The target is arsenate-mycothiol transferase ArsC1.

Target sequence: MKILFLCTGNSCRSILSEVLFNNRAPAGWKAFSAGSKPSGIVHPFTLKTLENLGLSTEGLFSKHIDDCEQYQPDVVITVCDQAAQEACPLYLGAAIKAHWGLSDPSHLNLPEIEKLQEFQKTIDHINRRLDVLFSLDVKQLPRAELIAEINKISNIG

Starting binder: MNVSLEEIQKHFDELVEIIKKLEPVSEEFVEEFKRYAEEVDDEDKRFLFEFFLQAVKNYEMRLERGEKDLSRAIEGQEEAFEEELKRVKKNQ

This is the structural model for those sequences.
Amino acid sequence: MKILFLCTGNSCRSILSEVLFNNRAPAGWKAFSAGSKPSGIVHPFTLKTLENLGLSTEGLFSKHIDDCEQYQPDVVITVCDQAAQEACPLYLGAAIKAHWGLSDPSHLNLPEIEKLQEFQKTIDHINRRLDVLFSLDVKQLPRAELIAEINKISNIG
Amino acid sequence: MNVSLEEIQKHFDELVEIIKKLEPVSEEFVEEFKRYAEEVDDEDKRFLFEFFLQAVKNYEMRLERGEKDLSRAIEGQEEAFEEELKRVKKNQ
């Protein structure tokens, strides 16, 4: 199963979602991330937080949705409210769509220690949702039920 | 050496011009910012240097991939840098 995580900037929440997914994903599952208006930079605190967790940051970069057309994802998940309001490109029309909104820790005006704590809260939130996603028997669920289960995950806080 | 926010801005603008020309970033240019990132005790200025180093890394990866049009990435990087610079100026 291939998942595309979307945020406007592709610098924080969608990058965190991609890395945390791929660290835990079952064999044959892969996540990517992109943005509708990519900043071109993975936020330094995104990188610092991932490195503190012992996760690789090699090859991470901020990229446009159109750079991901060849991946043909099975599921597209928006993680910020602005991306959820934007038109989805037609080449993603067959993919399951879901919105797993996340608070944005990257733009908070906080001291570094407190900002890193907000990053950890976002990571914990992503991981709670991934716990449920990876528990789904995707091979046994009819498509309509799979769509409903993936969208129900957004209710996990 | 005490680096002003105006000097940091000027170096970022130089990187943007290098990217627009699809030219390699010199090792001397990068090493200067690595030194600043390690030597400056000001957390906000260190953040701006790390932002800059990430912009170079992103550019190098895009060049390695053979990307020919970086205009959207440049625009995004300029906007993000401007937001962080405003935040840093407010704290100074």

All structures and outcomes here came from computation, and none was measured in an experiment.

## Candidate 1: Ala55 and Glu79

The starting binder, which had no reliable placement on the target, served as the first template. It received lysine in place of Ala55 and valine in place of Glu79. The predicted verdict was reduced binding. With the placement still uncertain, no contacts could explain why.

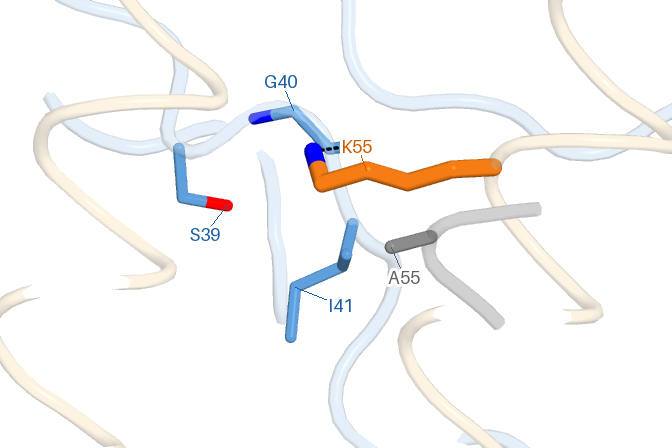
Lysine (orange) in place of binder Ala55 (gray), with target Ser39, Gly40 and Ile41 (blue). These views use one predicted model apiece and draw its polar contacts as dashes; the discussion ignores those that don't recur across predictions.

## Candidate 2: Glu43 and Phe51

Next came histidine in place of Glu43 and tyrosine in place of Phe51, both on the binder's third helix. The modelled binder plausibly bound worse, and again found no definite position.

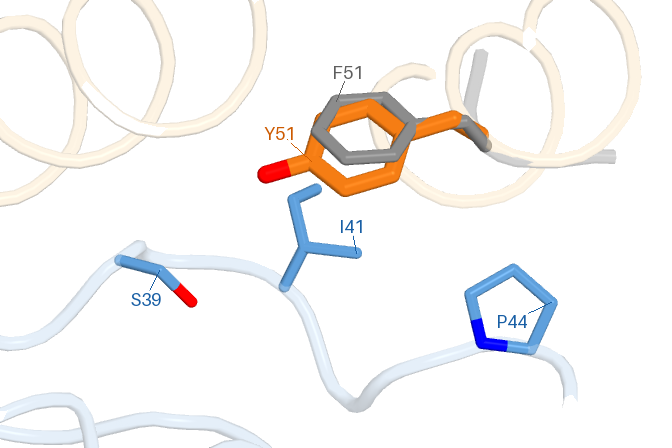
Tyrosine in place of Phe51, with target Ser39, Ile41 and Pro44.

## Candidate 3: Lys57

With proline in place of Lys57, the binder was predicted to be a looser partner. Its position remained unresolved, though proline may have disrupted the third helix.

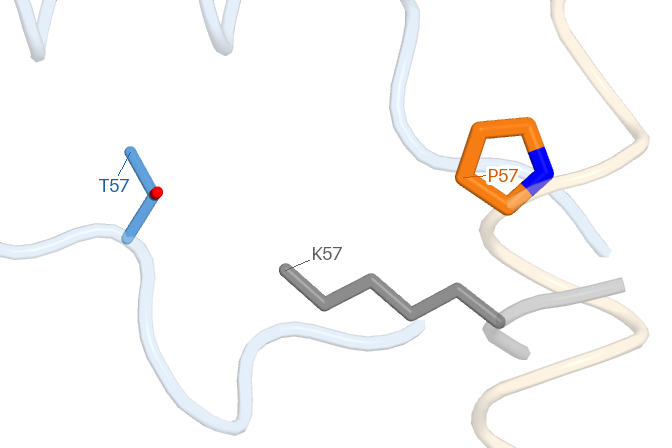
Proline in place of Lys57, with target Thr57.

## Candidate 4: Phe51 and Arg62

The binder took glutamate in place of both Phe51 and Arg62. The computed verdict was weaker binding, with no trustworthy contacts to explain it. The starting binder remained the template.

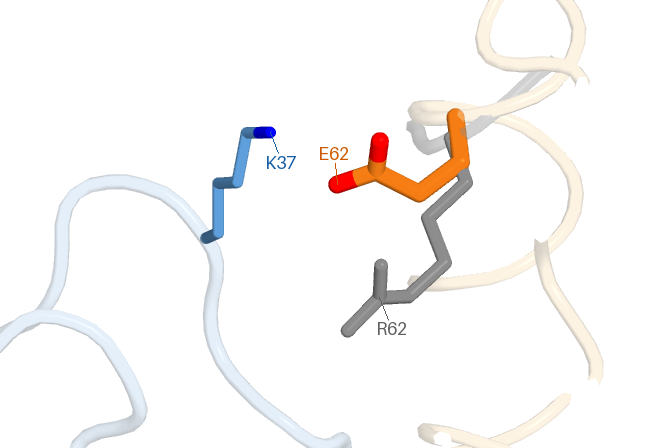
Glutamate in place of Arg62, with target Lys37 and the old binder laid onto the new pose.

## Candidate 5: Gln77

This candidate put isoleucine in place of Gln77, on the binder's fourth helix. Predicted binding was far better, and it became the template.

The binder now had a defined position: Ile77 lay against target Gly40 and made a backbone-to-backbone hydrogen bond with target Ser39. Glutamine has the same backbone, so the less polar side chain probably helped by settling more readily against this target loop.

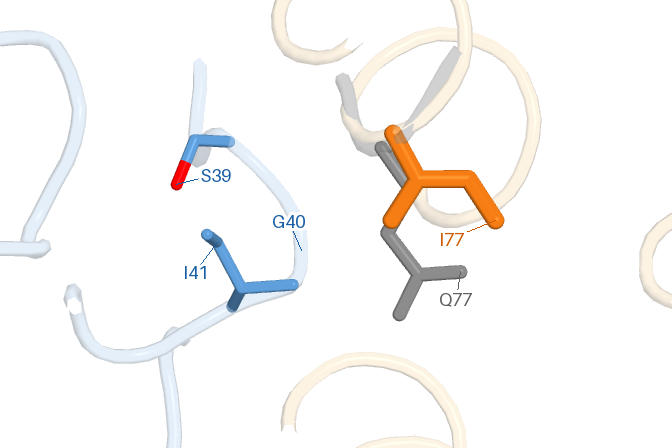
Isoleucine in place of Gln77, with target Ser39, Gly40 and Ile41.

## Candidate 6: Arg62 and Ile77

Tyrosine went in place of both the new Ile77 and binder Arg62, which had hydrogen-bonded to the backbone of target Ser62. The pair made a tighter predicted partner and was kept.

Both hydrogen bonds survived, while Tyr62 added contact with target Phe61, and Tyr77 with target Ile41. Elsewhere, binder Asn58 settled against target Phe61 and Ser62, and binder Arg72 gained a salt bridge to target Asp66. The rings likely covered more hydrophobic surface, though neither can be credited alone.

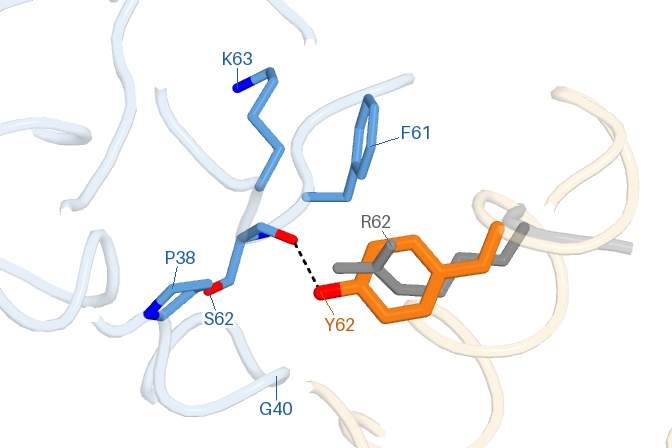
Tyrosine in place of Arg62, with target Gly40, Phe61 and Ser62.

## Candidate 7: Gln54 and Asn58

The changes were glutamate in place of Gln54 and isoleucine in place of Asn58. Gln54 had touched target Ile41, Pro44 and Leu47, while Asn58 had hydrogen-bonded to the backbones of target Gly40 and Ser62.

The verdict was a steep fall in predicted binding, and the binder lost its clear placement. Isoleucine's side chain cannot make those bonds, and glutamate probably suited the hydrophobic patch poorly.

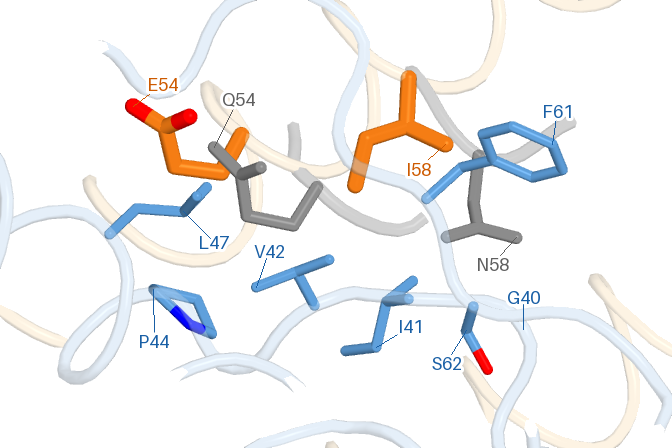
Isoleucine in place of Asn58 and glutamate in place of Gln54, with target Gly40, Pro44, Leu47 and Ser62.

## Candidate 8: Asn58 and Met61

Here the binder carried glutamate in place of Asn58 and lysine in place of Met61, which had rested on target Gly59 and Phe61. It was expected to bind far worse, and could not be placed reliably. Losing asparagine's hydrogen-bond donor or bringing charge to a nonpolar contact could each have been responsible.

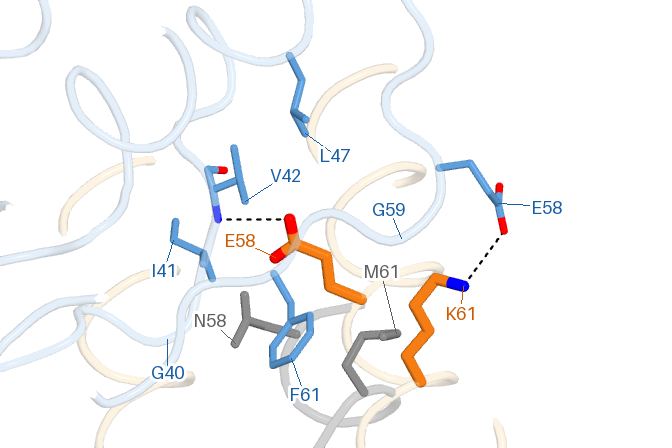
Glutamate in place of Asn58 and lysine in place of Met61, with target Gly40, Gly59 and Phe61.

## Candidate 9: Arg72 and Glu83

Asparagine went in place of Arg72, and glutamine in place of Glu83. Arg72 had engaged target His64 and Asp66, and Glu83 had hydrogen-bonded to target His107. The modelled result was a much looser partner with no settled position. Asparagine lacks arginine's reach and charge, which may account for part of the loss.

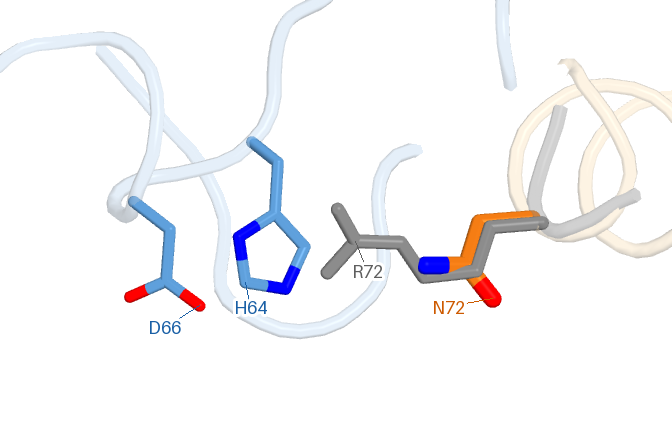
Asparagine in place of Arg72, laid onto the template's pose, with target His64 and Asp66.

## Candidate 10: Ala55 and Arg65

This candidate had isoleucine in place of Ala55 and tyrosine in place of Arg65. Ala55 had grazed target Gly40 and Ile41; Arg65 had touched target Phe61 and hydrogen-bonded to the backbone of target Asp67. Computed binding dropped sharply, and the placement became uncertain. A larger residue at 55 may have crowded the target loop.

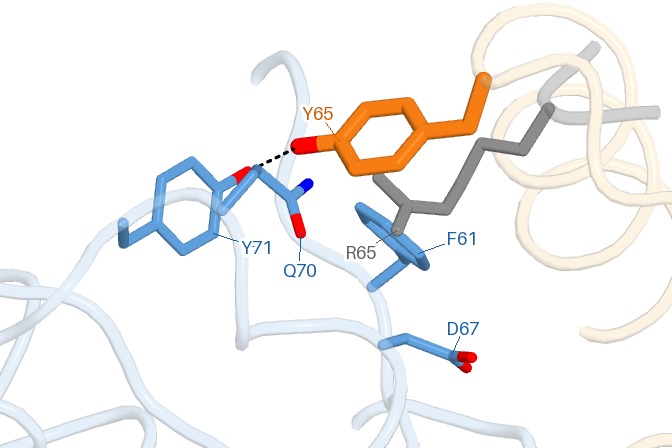
Tyrosine in place of Arg65, with target Phe61, Asp67, Gln70 and Tyr71.

## Candidate 11: Arg65 and Glu75

Methionine went in place of binder Arg65, and isoleucine in place of Glu75, which had only brushed target Lys37. In the prediction, the binder plausibly bound worse.

Met65 touched target Phe61 and Asp67 without arginine's hydrogen bond, and Ile75 made no consistent contact. Binder Tyr62 switched its hydrogen bonding from target Ser62 to His64 and Asp67. This rearranged polar network may have been less favorable.

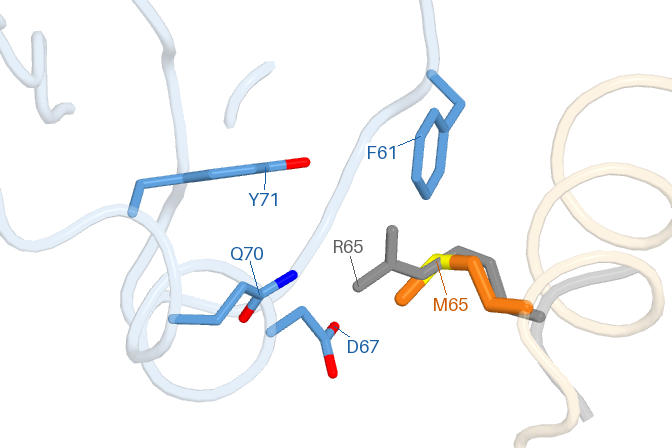
Methionine in place of Arg65, with target Phe61 and Asp67.

## Candidate 12: Glu43 and Glu84

The binder received lysine in place of Glu43 and aspartate in place of Glu84. Glu43 had hydrogen-bonded to the backbone of target Glu112 despite their like charges, and Glu84 had skimmed target His43 and Ser106.

The prediction was a far looser partner, with no dependable placement. Relieving repulsion might have seemed helpful, but the hydrogen bond, or the longer side chain at 84, may have mattered more.

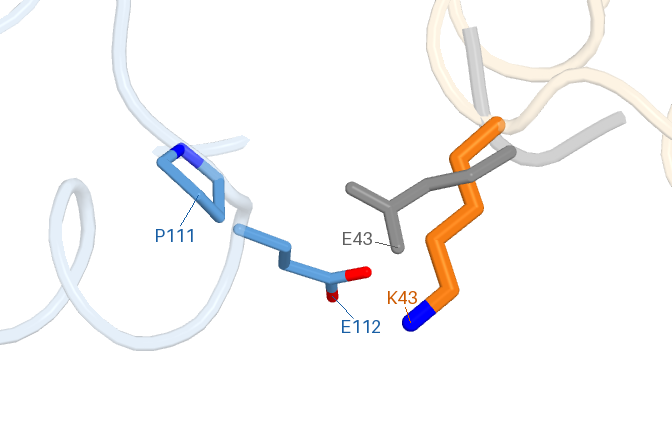
Lysine in place of Glu43, with target Pro111 and Glu112.

## Candidate 13: Ala73 and Tyr77

Proline went in place of Ala73, which had no lasting target contact, and methionine in place of Tyr77, which had lain against target Gly40 and Ile41. The predicted verdict was improved binding, and both entered the template.

Pro73 lightly touched target Pro38, Ser39 and Gly40. Met77 kept the backbone bond to target Ser39 but lost tyrosine's packing. These contacts do not readily explain the gain.

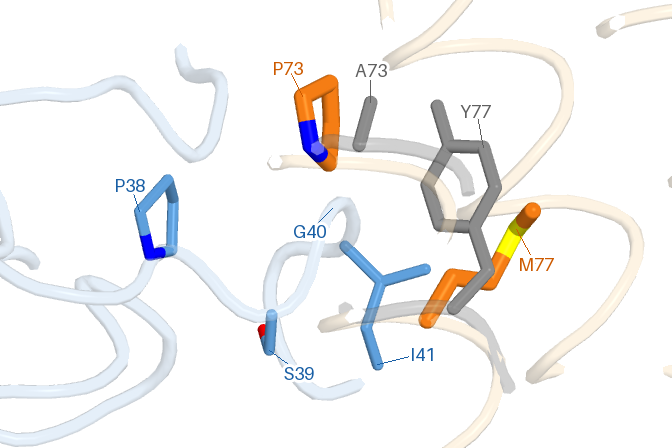
Methionine in place of Tyr77 and proline in place of Ala73, with target Pro38 through Ile41.

## Candidate 14: Arg87 and Asn91

The changes were glycine in place of Arg87 and threonine in place of Asn91. Arg87 had leaned on target Asn109, near the like-charged target Lys115, and Asn91 had hydrogen-bonded to that same asparagine.

The binder was expected to bind much worse. Both new residues scarcely reached target Asn109, and binder Glu43 lost its hold on target Glu112. This edge of the interface probably loosened, perhaps also because glycine destabilizes helices.

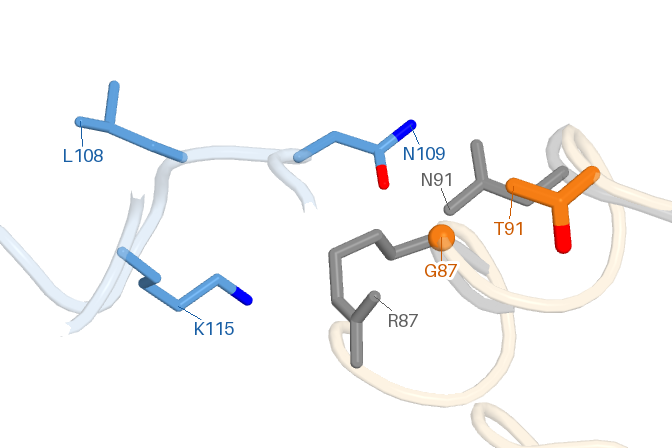
Glycine in place of Arg87 and threonine in place of Asn91, with target Leu108, Asn109 and Lys115.

## Candidate 15: Phe47 and Ala55

Leucine went in place of Phe47, which had covered target His43, Pro44 and Phe45, and arginine in place of Ala55, beside target Gly40 and Ile41. Together they made a far looser predicted partner whose position was unclear. Losing the aromatic ring and crowding position 55 are both plausible causes.

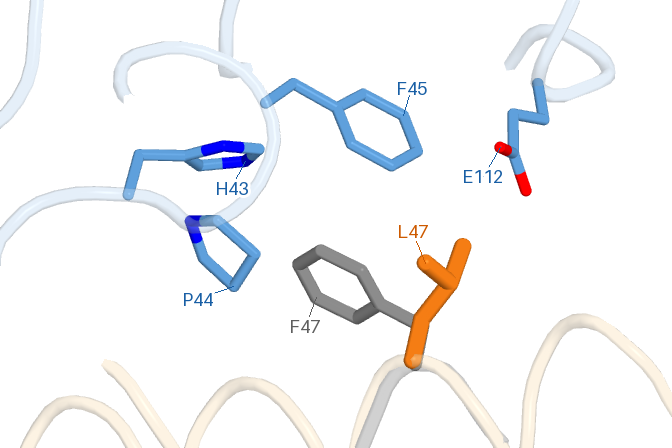
Leucine in place of Phe47, laid onto the template's pose, with target His43, Pro44 and Phe45.

## Candidate 16: Phe29 and Gln54

This candidate had leucine in place of Phe29, which made no regular target contact, and threonine in place of Gln54, then touching target Pro44 and Leu47. The computed verdict was stronger binding, and it became the template.

Thr54 kept those contacts and added target Ile41, although binder Asn58 stopped packing against target Ser62. Leu29 stayed off the interface. Threonine's methyl group likely suited the hydrophobic patch, but an indirect contribution from Leu29 remains possible.

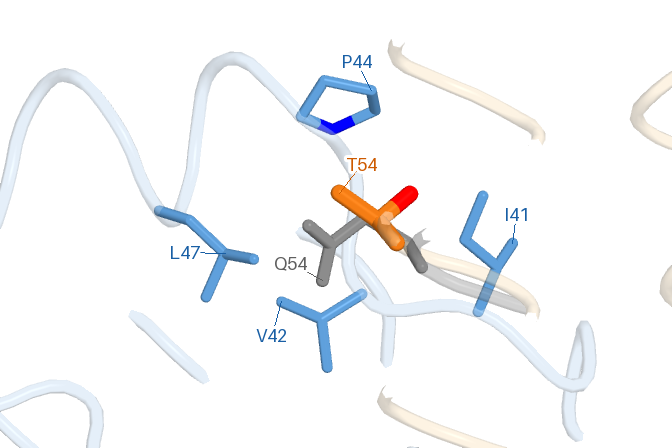
Threonine in place of Gln54, with target Ile41, Pro44 and Leu47.

## Candidate 17: Thr54 and Tyr62

Arginine went in place of both the new Thr54 and binder Tyr62, which had lain against target Gly40, Phe61 and Ser62. The modelled binder bound far worse.

Arg54 lost target Ile41, Arg62 kept only the hydrogen bond to target Ser62, and binder Asn58 lost contact with target Phe61. Long, charged side chains probably fitted these largely nonpolar surfaces less snugly.

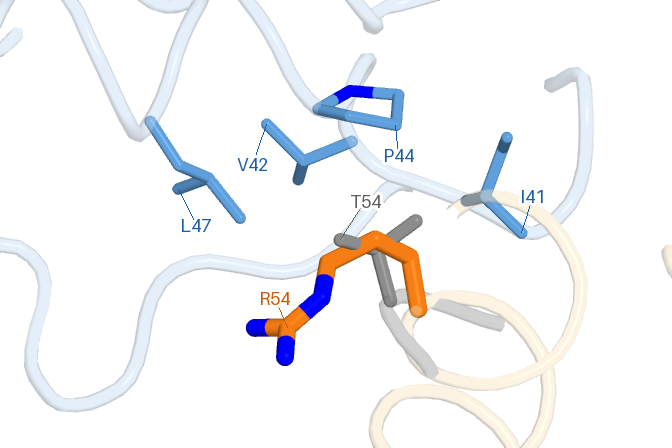
Arginine in place of Thr54, with target Ile41, Pro44 and Leu47.

## What the predictions favor

Candidate 16 was the best design, predicted to bind far better than the start. It carried forward Leu29, Thr54, Tyr62, Pro73 and Met77.

Final binder: MNVSLEEIQKHFDELVEIIKKLEPVSEELVEEFKRYAEEVDDEDKRFLFEFFLTAVKNYEMYLERGEKDLSRPIEGMEEAFEEELKRVKKNQ

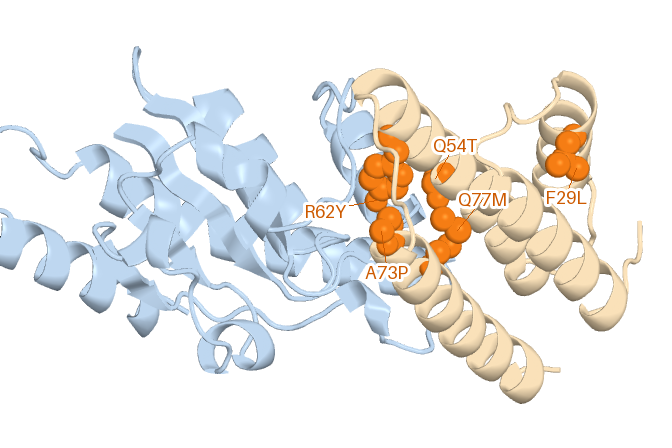
The final complex, with the target pale blue, the binder pale orange and side chains that differ from the start as orange spheres.

The predictions favor uncharged side chains at the center of the binder's third helix: an aromatic Phe47 over target His43 through Phe45, Phe51 and a compact Thr54 against target Ile41, and Met61 and Tyr62 on target Phe61. Among them, Asn58 supplies an amide for hydrogen bonds to the target backbone. On the fourth helix, position 77 appears to prefer a largely hydrophobic residue while its backbone bonds to target Ser39. Isoleucine there was the only gain traced to a single change.

Around the rim, the predictions favor keeping the binder's polar residues: Glu43 by target Glu112, Arg65 by target Phe61, Arg72 by target His64, and Arg87 and Asn91 by target Asn109. Binder Glu50 and Glu79 add salt bridges to target Lys48 and Lys37, respectively.

They disfavor charge at binder positions 54, 58, 61 and 62, bulk at 55, proline at 57, and shorter side chains at 47, 72 and 87. Most of those changes came in pairs, so the blame on any one remains an inference.